Substitutions in a Minibinder Against a Pseudoalteromonas Histidine Phosphatase Family Protein

The target is a histidine phosphatase family protein from Pseudoalteromonas.

Target sequence: MKKTLRLIRHAKSSWQEPMLHDIDRPLKPKGVRRAQALAKQLGTLPDTYVFTSPAKRALDTARILHTQCNMTKPIEIIQALYTFDAHDLLDCLHLLPDECNDVTVVGHNPALTTLVNHLSTVQFDNIVTAGYIELLLTVPHWHKLTMDTVSLQQVIFRPEL

Starting binder sequence: MTRKELRDLFKEYFEKTIGKFFNGDEAFDEFLERKFKNKKLEDLTKEEVEKLYVEFMEEYYDF

Here is the predicted structure of the unmutated complex.
């Protein structure tokens, strides 16, 4: 059973309240608009399972996508997705439920850029905020997610506003 | 204000808000060089320090 992995970097966050704890930093209005533009380009995704970092910027990005892509499954917050390390991120992905064949993950750089560069022959200097990477896993087990079992399907970095 | 005093404030802000050790001394020095070059730091208000911190963090900690 083939699996779709949708990796999304949270939308642009605000430093307007610089003394907030990092996990609590909200999206900028421009970031909200960019997440909405991404959702419009993606269209409807009713069957994807949604996992997000607990950081407010990631969770709010997931909420925008959830509403505007008509996602039907509840957003699940995974504490371990609040990481900037690619090995931590991969470990989280390896633990995804094998019955979930379409998965959307909202997370952080540099973990996302580094991981995608390890999984793909296409190399990115930077996965932008609200950036979207779609990977196809050709084996039925998330723990077998490697360079040899995935292929890059789609990249969306600057959807039209 | 001295460069050390400003760096100590950035370190304090970073460690309180990010919750990790600040190891960005080189990034801080490069930021100040671009921002002030050969000018002395003036006495900065709290608001001015916070604005500089925001500018620094947008480069240093874009996560």
């Amino acid at each position: 059973m083939k699996k779709t992995l949708r990796l999304i970097r949270h939308a642009k966050s605000s430093w307007q309240e610089p003394m907030l704890h990092d996990i609590d930093r909200p999206l900028k209005p421009k970031g909200v608009r960019r997440a909405q533009a991404l959702a419009k380009q993606l269209g409807t995704l009713p069957d994807t399972y949604v996992f997000t970092s607990p950081a407010k910027r990631a969770l709010d990005t997931a909420r925008i996508l959830h509403t505007q892509c008509n996602m039907t499954k509840p957003i699940e917050i995974i504490q371990a997705l609040y990481t900037f390390d690619a090995h931590d991120l991969l470990d989280c992905l390896h633990l995804l439920p094998d019955e979930c064949n379409d998965v959307t993950v909202v997370g952080h750089n540099p973990a996302l850029t580094t991981l995608v560069n390890h999984l793909s022959t296409v190399q990115f200097d930077n996965i932008v905020t609200a950036g979207y990477i779609e990977l196809l896993l050709t084996v039925p087990h998330w723990h077998k997610l490697t360079m040899d079992t995935v292929s890059l399907q789609q990249v969306i970095f600057r959807p039209e506003l | 204000m001295t460069r050390k005093e400003l760096r100590d404030l950035f370190k304090e802000y970073f460690e309180k808000t990010i919750g990790k050790f600040f190891n960005g001394d080189e990034a801080f020095d490069e930021f100040l060089e671009r921002k002030f070059k050969n000018k002395k730091l003036e006495d900065l208000t709290k608001e001015e320090v916070e604005k500089l911190y925001v500018e620094f963090m947008e480069e240093y900690y874009d996560f």

All structures and binding outcomes described here are computed rather than measured.

(1) With Met57→Phe in place, the binder is predicted to fall far short of the parent sequence, meaning the best design so far. In the parent, Met57 of helix 3 rests against target Trp15. The variant has no reliable pose, but a rigid ring may fit this space less well than flexible methionine.

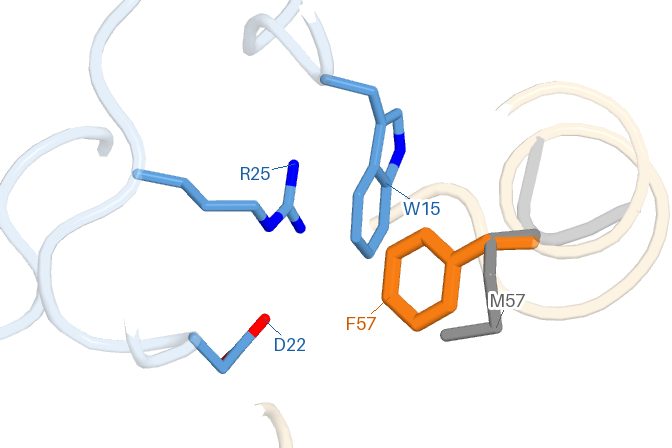
Met57→Phe overlaid on the parent's pose near target Trp15, Asp22 and Arg25, with the old side chain gray, the new one orange and target residues blue. Each close-up shows one of several predicted models, with close polar atoms joined by dashes; a bond that most other predictions lack is treated as absent in the text.

(2) For Lys20→Leu/Glu50→Leu/Met57→Thr, predicted binding gets worse. In the parent, loop residue Lys20 grazes target Phe84, Glu50 of helix 3 grazes target Pro18 and Met19, and Met57 lies on target Trp15. The variant cannot be placed with confidence, and no single substitution can be blamed.

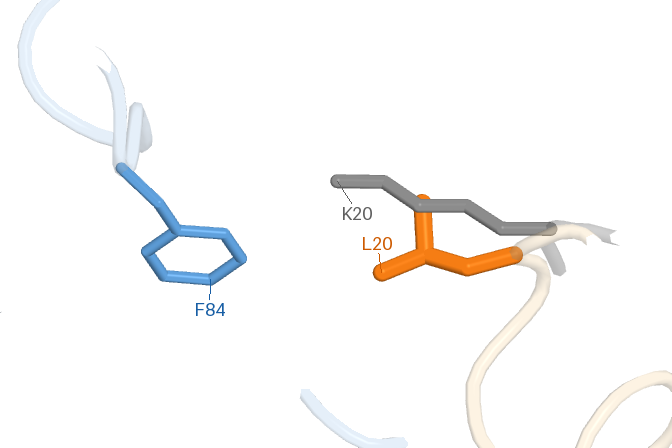
Lys20→Leu overlaid on the parent's pose, beside target Phe84.

(3) Introduced into the parent sequence, Val54→Gly produces a large gain in predicted binding. Valine in helix 3 packs against target Trp15 and Pro18, whereas glycine scarcely reaches them, and binder Glu50 now settles on target Met19. Removing the branched side chain may let the helix seat more comfortably against this target loop. Gly54 is carried forward.

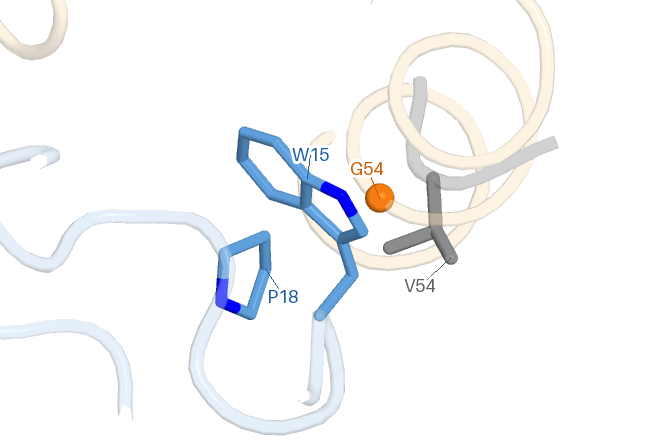
Val54→Gly with target Trp15 and Pro18.

(4) Thr17→Val likely makes the binder looser than the parent sequence. This helix 1 position keeps its backbone hydrogen bond with target Asp22 and its packing on Met19, but exchanges target Leu20 for Trp15. The two side chains are similar in shape, and the altered contacts do not clearly explain the loss.

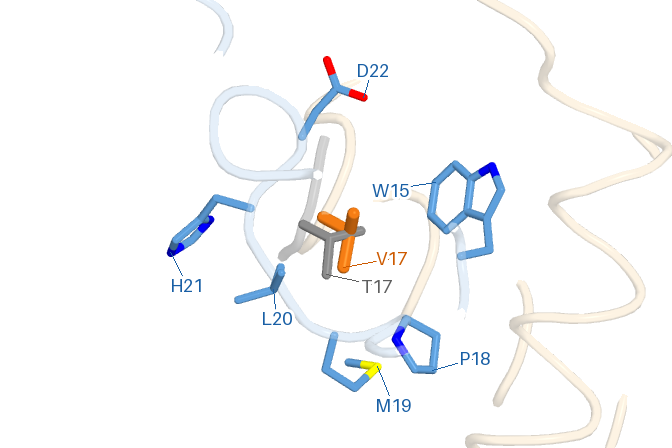
Thr17→Val with target Trp15 and Pro18 through Asp22.

(5) The next substitution is Glu58→Asp, and the predicted outcome is a decline. Glutamate in helix 3 lies against target Trp15 and forms a salt bridge with Lys28. Aspartate keeps that bridge and adds one to target Lys12, but leaves Trp15, while binder Glu50 shifts from target Met19 to Pro18. Glutamate's extra methylene probably provides packing that another charge pair cannot replace.

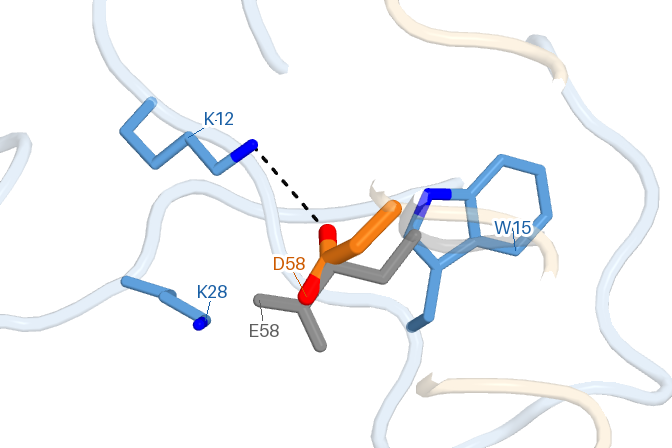
Glu58→Asp with target Lys12, Trp15 and Lys28.

(6) With Ile18→Trp/Asp62→Phe/Phe63→Asn in place, the binder is predicted to underperform the parent sequence by a wide margin. In the parent, Ile18 of helix 1 contacts target Asp22. In the binder's tail, Asp62 pairs with target Arg9 and Lys12, and Phe63 packs on target Phe84 and Pro110. No dependable pose emerges. Losing both the acid and the terminal ring is plausibly costly, although the three effects cannot be separated.

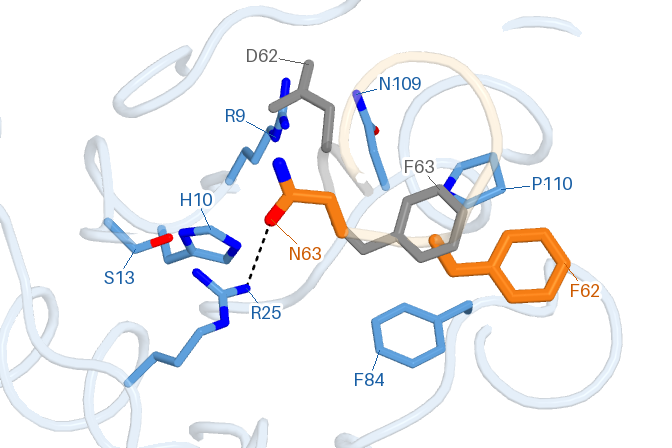
Asp62→Phe/Phe63→Asn with target Arg9, His10, Ser13, Arg25, Phe84, Asn109 and Pro110.

(7) In the case of Lys16→Tyr, predicted binding gets better. Lysine in helix 1 offers only a backbone hydrogen bond to target His21. Tyrosine retains it and packs against His21 and Met19, suggesting that a ring covers this surface better than a charged chain. Binder Ile18 also reaches target Trp15, and the Phe63 backbone bonds to target Arg25. Tyr16 joins the parent sequence.

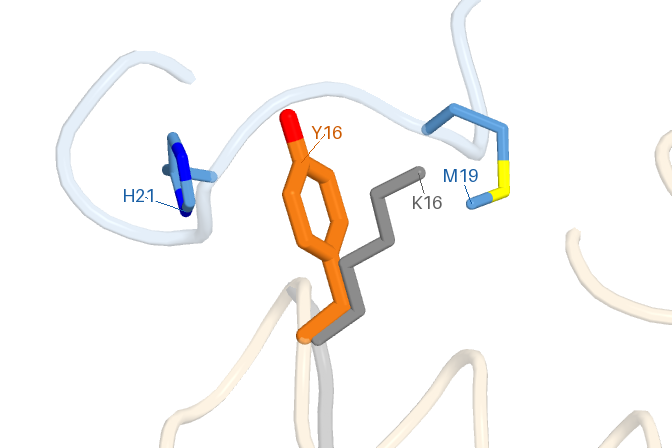
Lys16→Tyr with target Met19 and His21.

(8) Made in the parent sequence, Tyr53→Phe produces a loss in predicted binding. Without its hydroxyl, this helix 3 ring stays on target Met19 but leaves Pro18. Binder Lys20 gains contact with target Phe84, but Tyr16 loses target Met19, and Ile18 and Tyr61 lose interactions with target Trp15. The cost may come from this wider loosening.

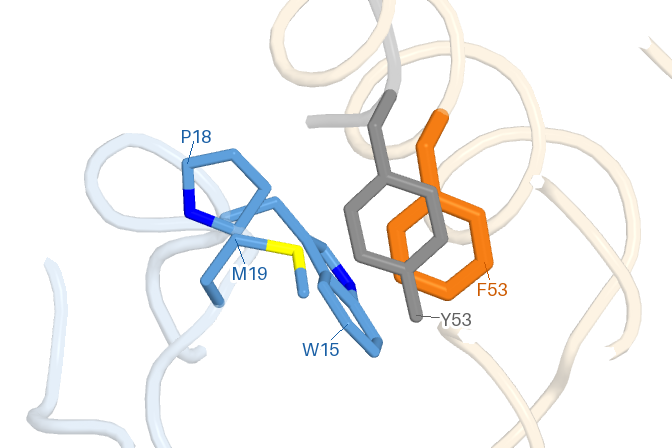
Tyr53→Phe with target Trp15, Pro18 and Met19.

(9) Thr17→Val, now in a parent carrying Tyr16, likely leaves binding neither tighter nor looser. Valine keeps the contact with target Met19 and the backbone bond to Asp22, and packs on Asp22 instead of target Leu20. Binder Ile18 and Tyr61 lose target Trp15, while Asp62 gains a hydrogen bond to it. The contrast with variant 4 suggests that valine's effect depends on its neighbors.

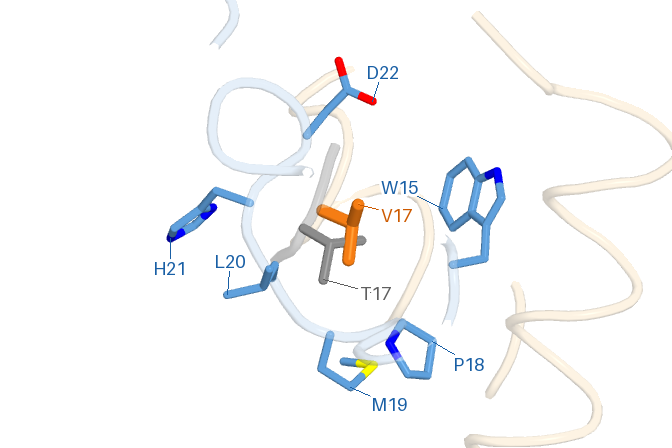
Thr17→Val in the Tyr16 background, with target Trp15 and Pro18 through Asp22.

(10) The binder next receives Tyr13→Leu/Lys51→Tyr/Phe63→Glu, and the predicted outcome is a steep decline. Position 13 in helix 1 stays on target Met19, while position 51 in helix 3 loses its slight touch on target Pro18. Glu63 gains a salt bridge to target Arg9 and other polar contacts but abandons Phe84 and Pro110. Binder Glu50 and Tyr53 also leave target Met19. Polar gains apparently fail to offset lost packing, though no substitution is isolated.

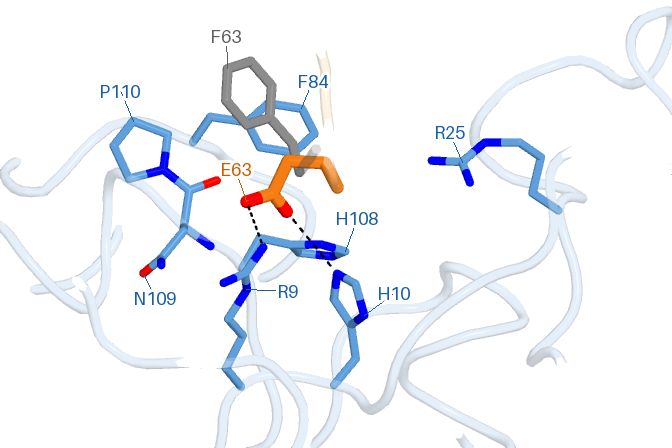
Phe63→Glu with target Arg9, His10, Arg25, Phe84, His108, Asn109 and Pro110.

(11) With Asp62→Asn in place, the binder is expected to underperform the parent sequence. The amide contacts target Asn109 and hydrogen-bonds to Asn126, and the backbone bond to target Arg9 survives, but the salt bridge to Arg9 disappears. Several other binder contacts with target Trp15 and Met19 also lapse. Since the two side chains are nearly equal in size, charge is probably what this basic site favors.

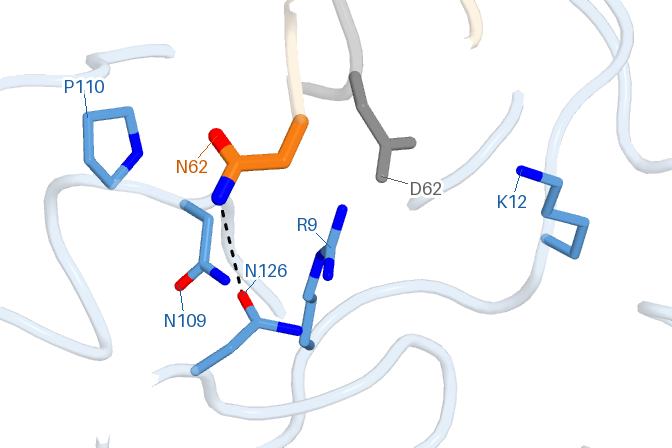
Asp62→Asn with target Arg9, Lys12, Asn109, Pro110 and Asn126.

(12) As for Lys35→Glu, predicted binding stays about where it was. Neither side chain at this helix 2 position makes sustained contact with the target, which probably explains why reversing the charge matters so little. The parent keeps lysine.

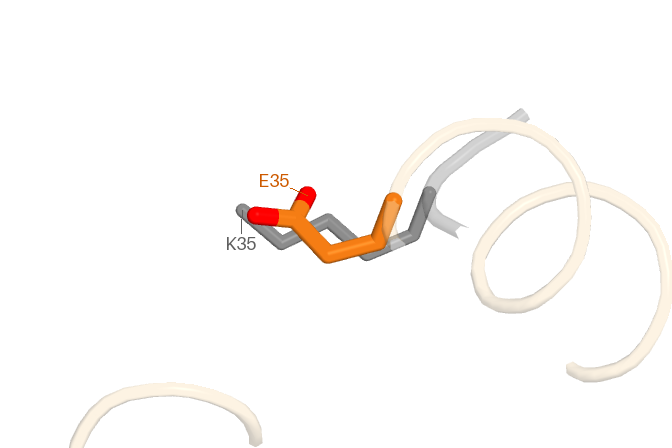
Lys35→Glu, with no target residue near enough to be drawn.

(13) Introduced into the parent sequence, Lys20→Trp produces essentially no net change in predicted binding. The indole packs against target Phe84, which lysine only brushes, and binder Asp62 bonds to target Trp15. However, binder Tyr16, Ile18 and Glu58 lose interactions with target Met19, Trp15 and Lys28, respectively. Gains and losses may cancel, and tryptophan is not adopted.

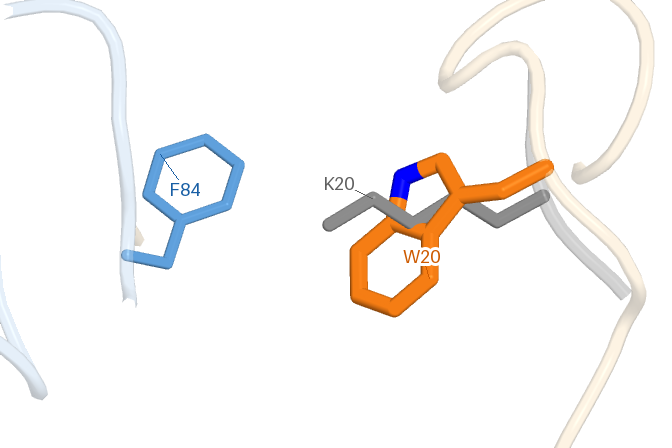
Lys20→Trp with target Phe84.

(14) Thr17→Val/Lys20→Leu/Tyr53→Phe likely makes the binder tighter than the parent sequence. Val17 keeps threonine's contacts with target Met19 and Leu20 and adds packing on Asp22. The binder's new Leu20 rests on target Phe84, while Phe53 holds target Met19 but releases Pro18. Individually, Val17 is neutral and Phe53 unfavorable in this parent, and the leucine is never tested alone. The gain, perhaps from better combined hydrophobic packing, therefore belongs to the set, and all three are carried forward.

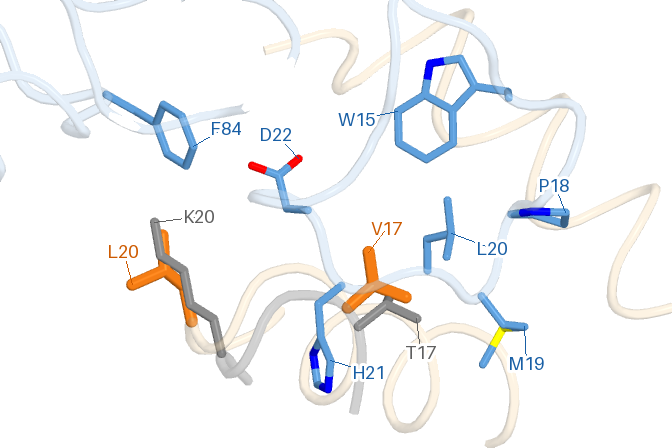
Thr17→Val/Lys20→Leu with target Trp15, Pro18 through Asp22, and Phe84.

(15) The substitution Val17→Asn follows, and the predicted outcome is a severe decline. Asparagine preserves the backbone bond with target Asp22 but loses the packing on target Met19, Leu20 and Asp22. Binder Tyr16, Phe53 and Glu58 also lose interactions with target His21, Met19 and Lys12, respectively. Threonine and valine share a β-branched shape and a methyl surface that the polar amide lacks, and the site appears to depend on these.

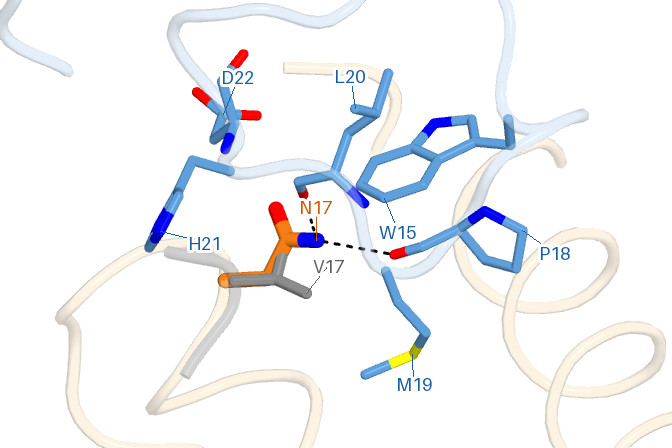
Val17→Asn with target Trp15 and Pro18 through Asp22.

(16) With Phe63→Ala in place, the binder is predicted to underperform the parent sequence. Alanine keeps the backbone bonds to target His10 and Arg57 and still touches Phe84, but no longer reaches Pro110. Binder Leu20 slips off target Phe84, and Asp62 loses its salt bridge to target Lys12. Despite added packing elsewhere on target Trp15 and Met19, the terminal ring seems to anchor the tail better than a methyl group.

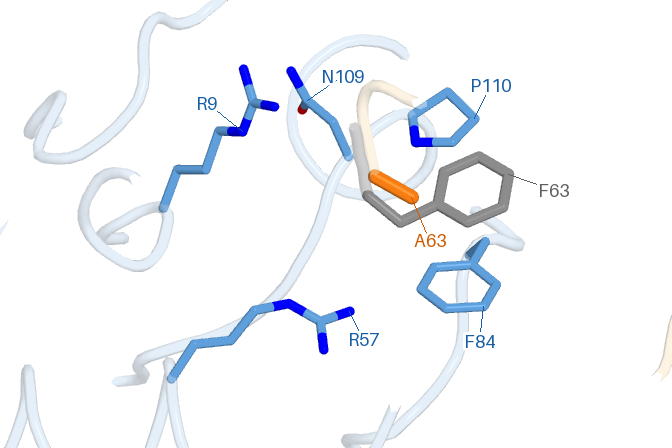
Phe63→Ala with target Arg9, Arg57, Phe84, Asn109 and Pro110.

The best design overall is variant 14, which carries Lys16→Tyr/Thr17→Val/Lys20→Leu/Tyr53→Phe/Val54→Gly. Its interface is modelled with confidence, and it is predicted to bind far better than the starting design.

Final binder sequence: MTRKELRDLFKEYFEYVIGLFFNGDEAFDEFLERKFKNKKLEDLTKEEVEKLFGEFMEEYYDF

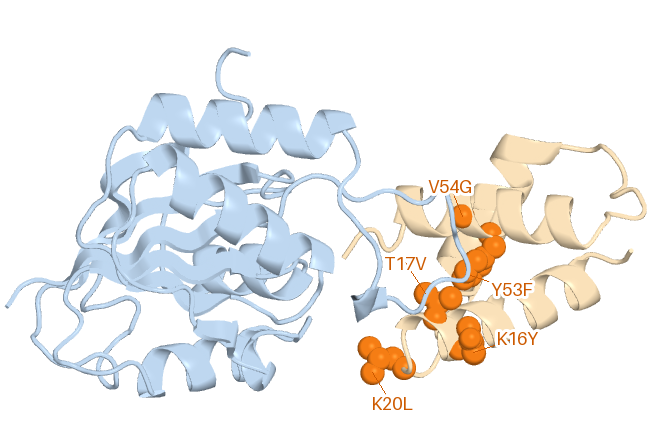
The final complex, with the target pale blue, the binder pale orange and side chains that differ from the start shown as orange spheres.

The predictions favor a binder that fits closely around the target loop from Trp15 to Asp22. In helix 1, this means an aromatic residue at 16 against target His21 and a compact β-branched residue at 17, whose backbone bonds to target Asp22. In helix 3, they favor glycine at 54, methionine at 57 against target Trp15, and glutamate at 58, long enough to lie on Trp15 while pairing with target Lys12 and Lys28. Binder Tyr13 and Phe53 cover target Met19, and binder Leu20 meets target Phe84, although Val17, Leu20 and Phe53 are supported only in combination.

At the tail, the predictions favor an acid at 62 near target Arg9 and Lys12, and phenylalanine at 63 against target Phe84 and Pro110, with its backbone bonded to target His10 and Arg57. They disfavor restoring valine at 54, placing phenylalanine at 57 or asparagine at 17, shortening residue 58 or 63, and neutralizing residue 62. Extra polar contacts appear to be a poor exchange for packing against this target.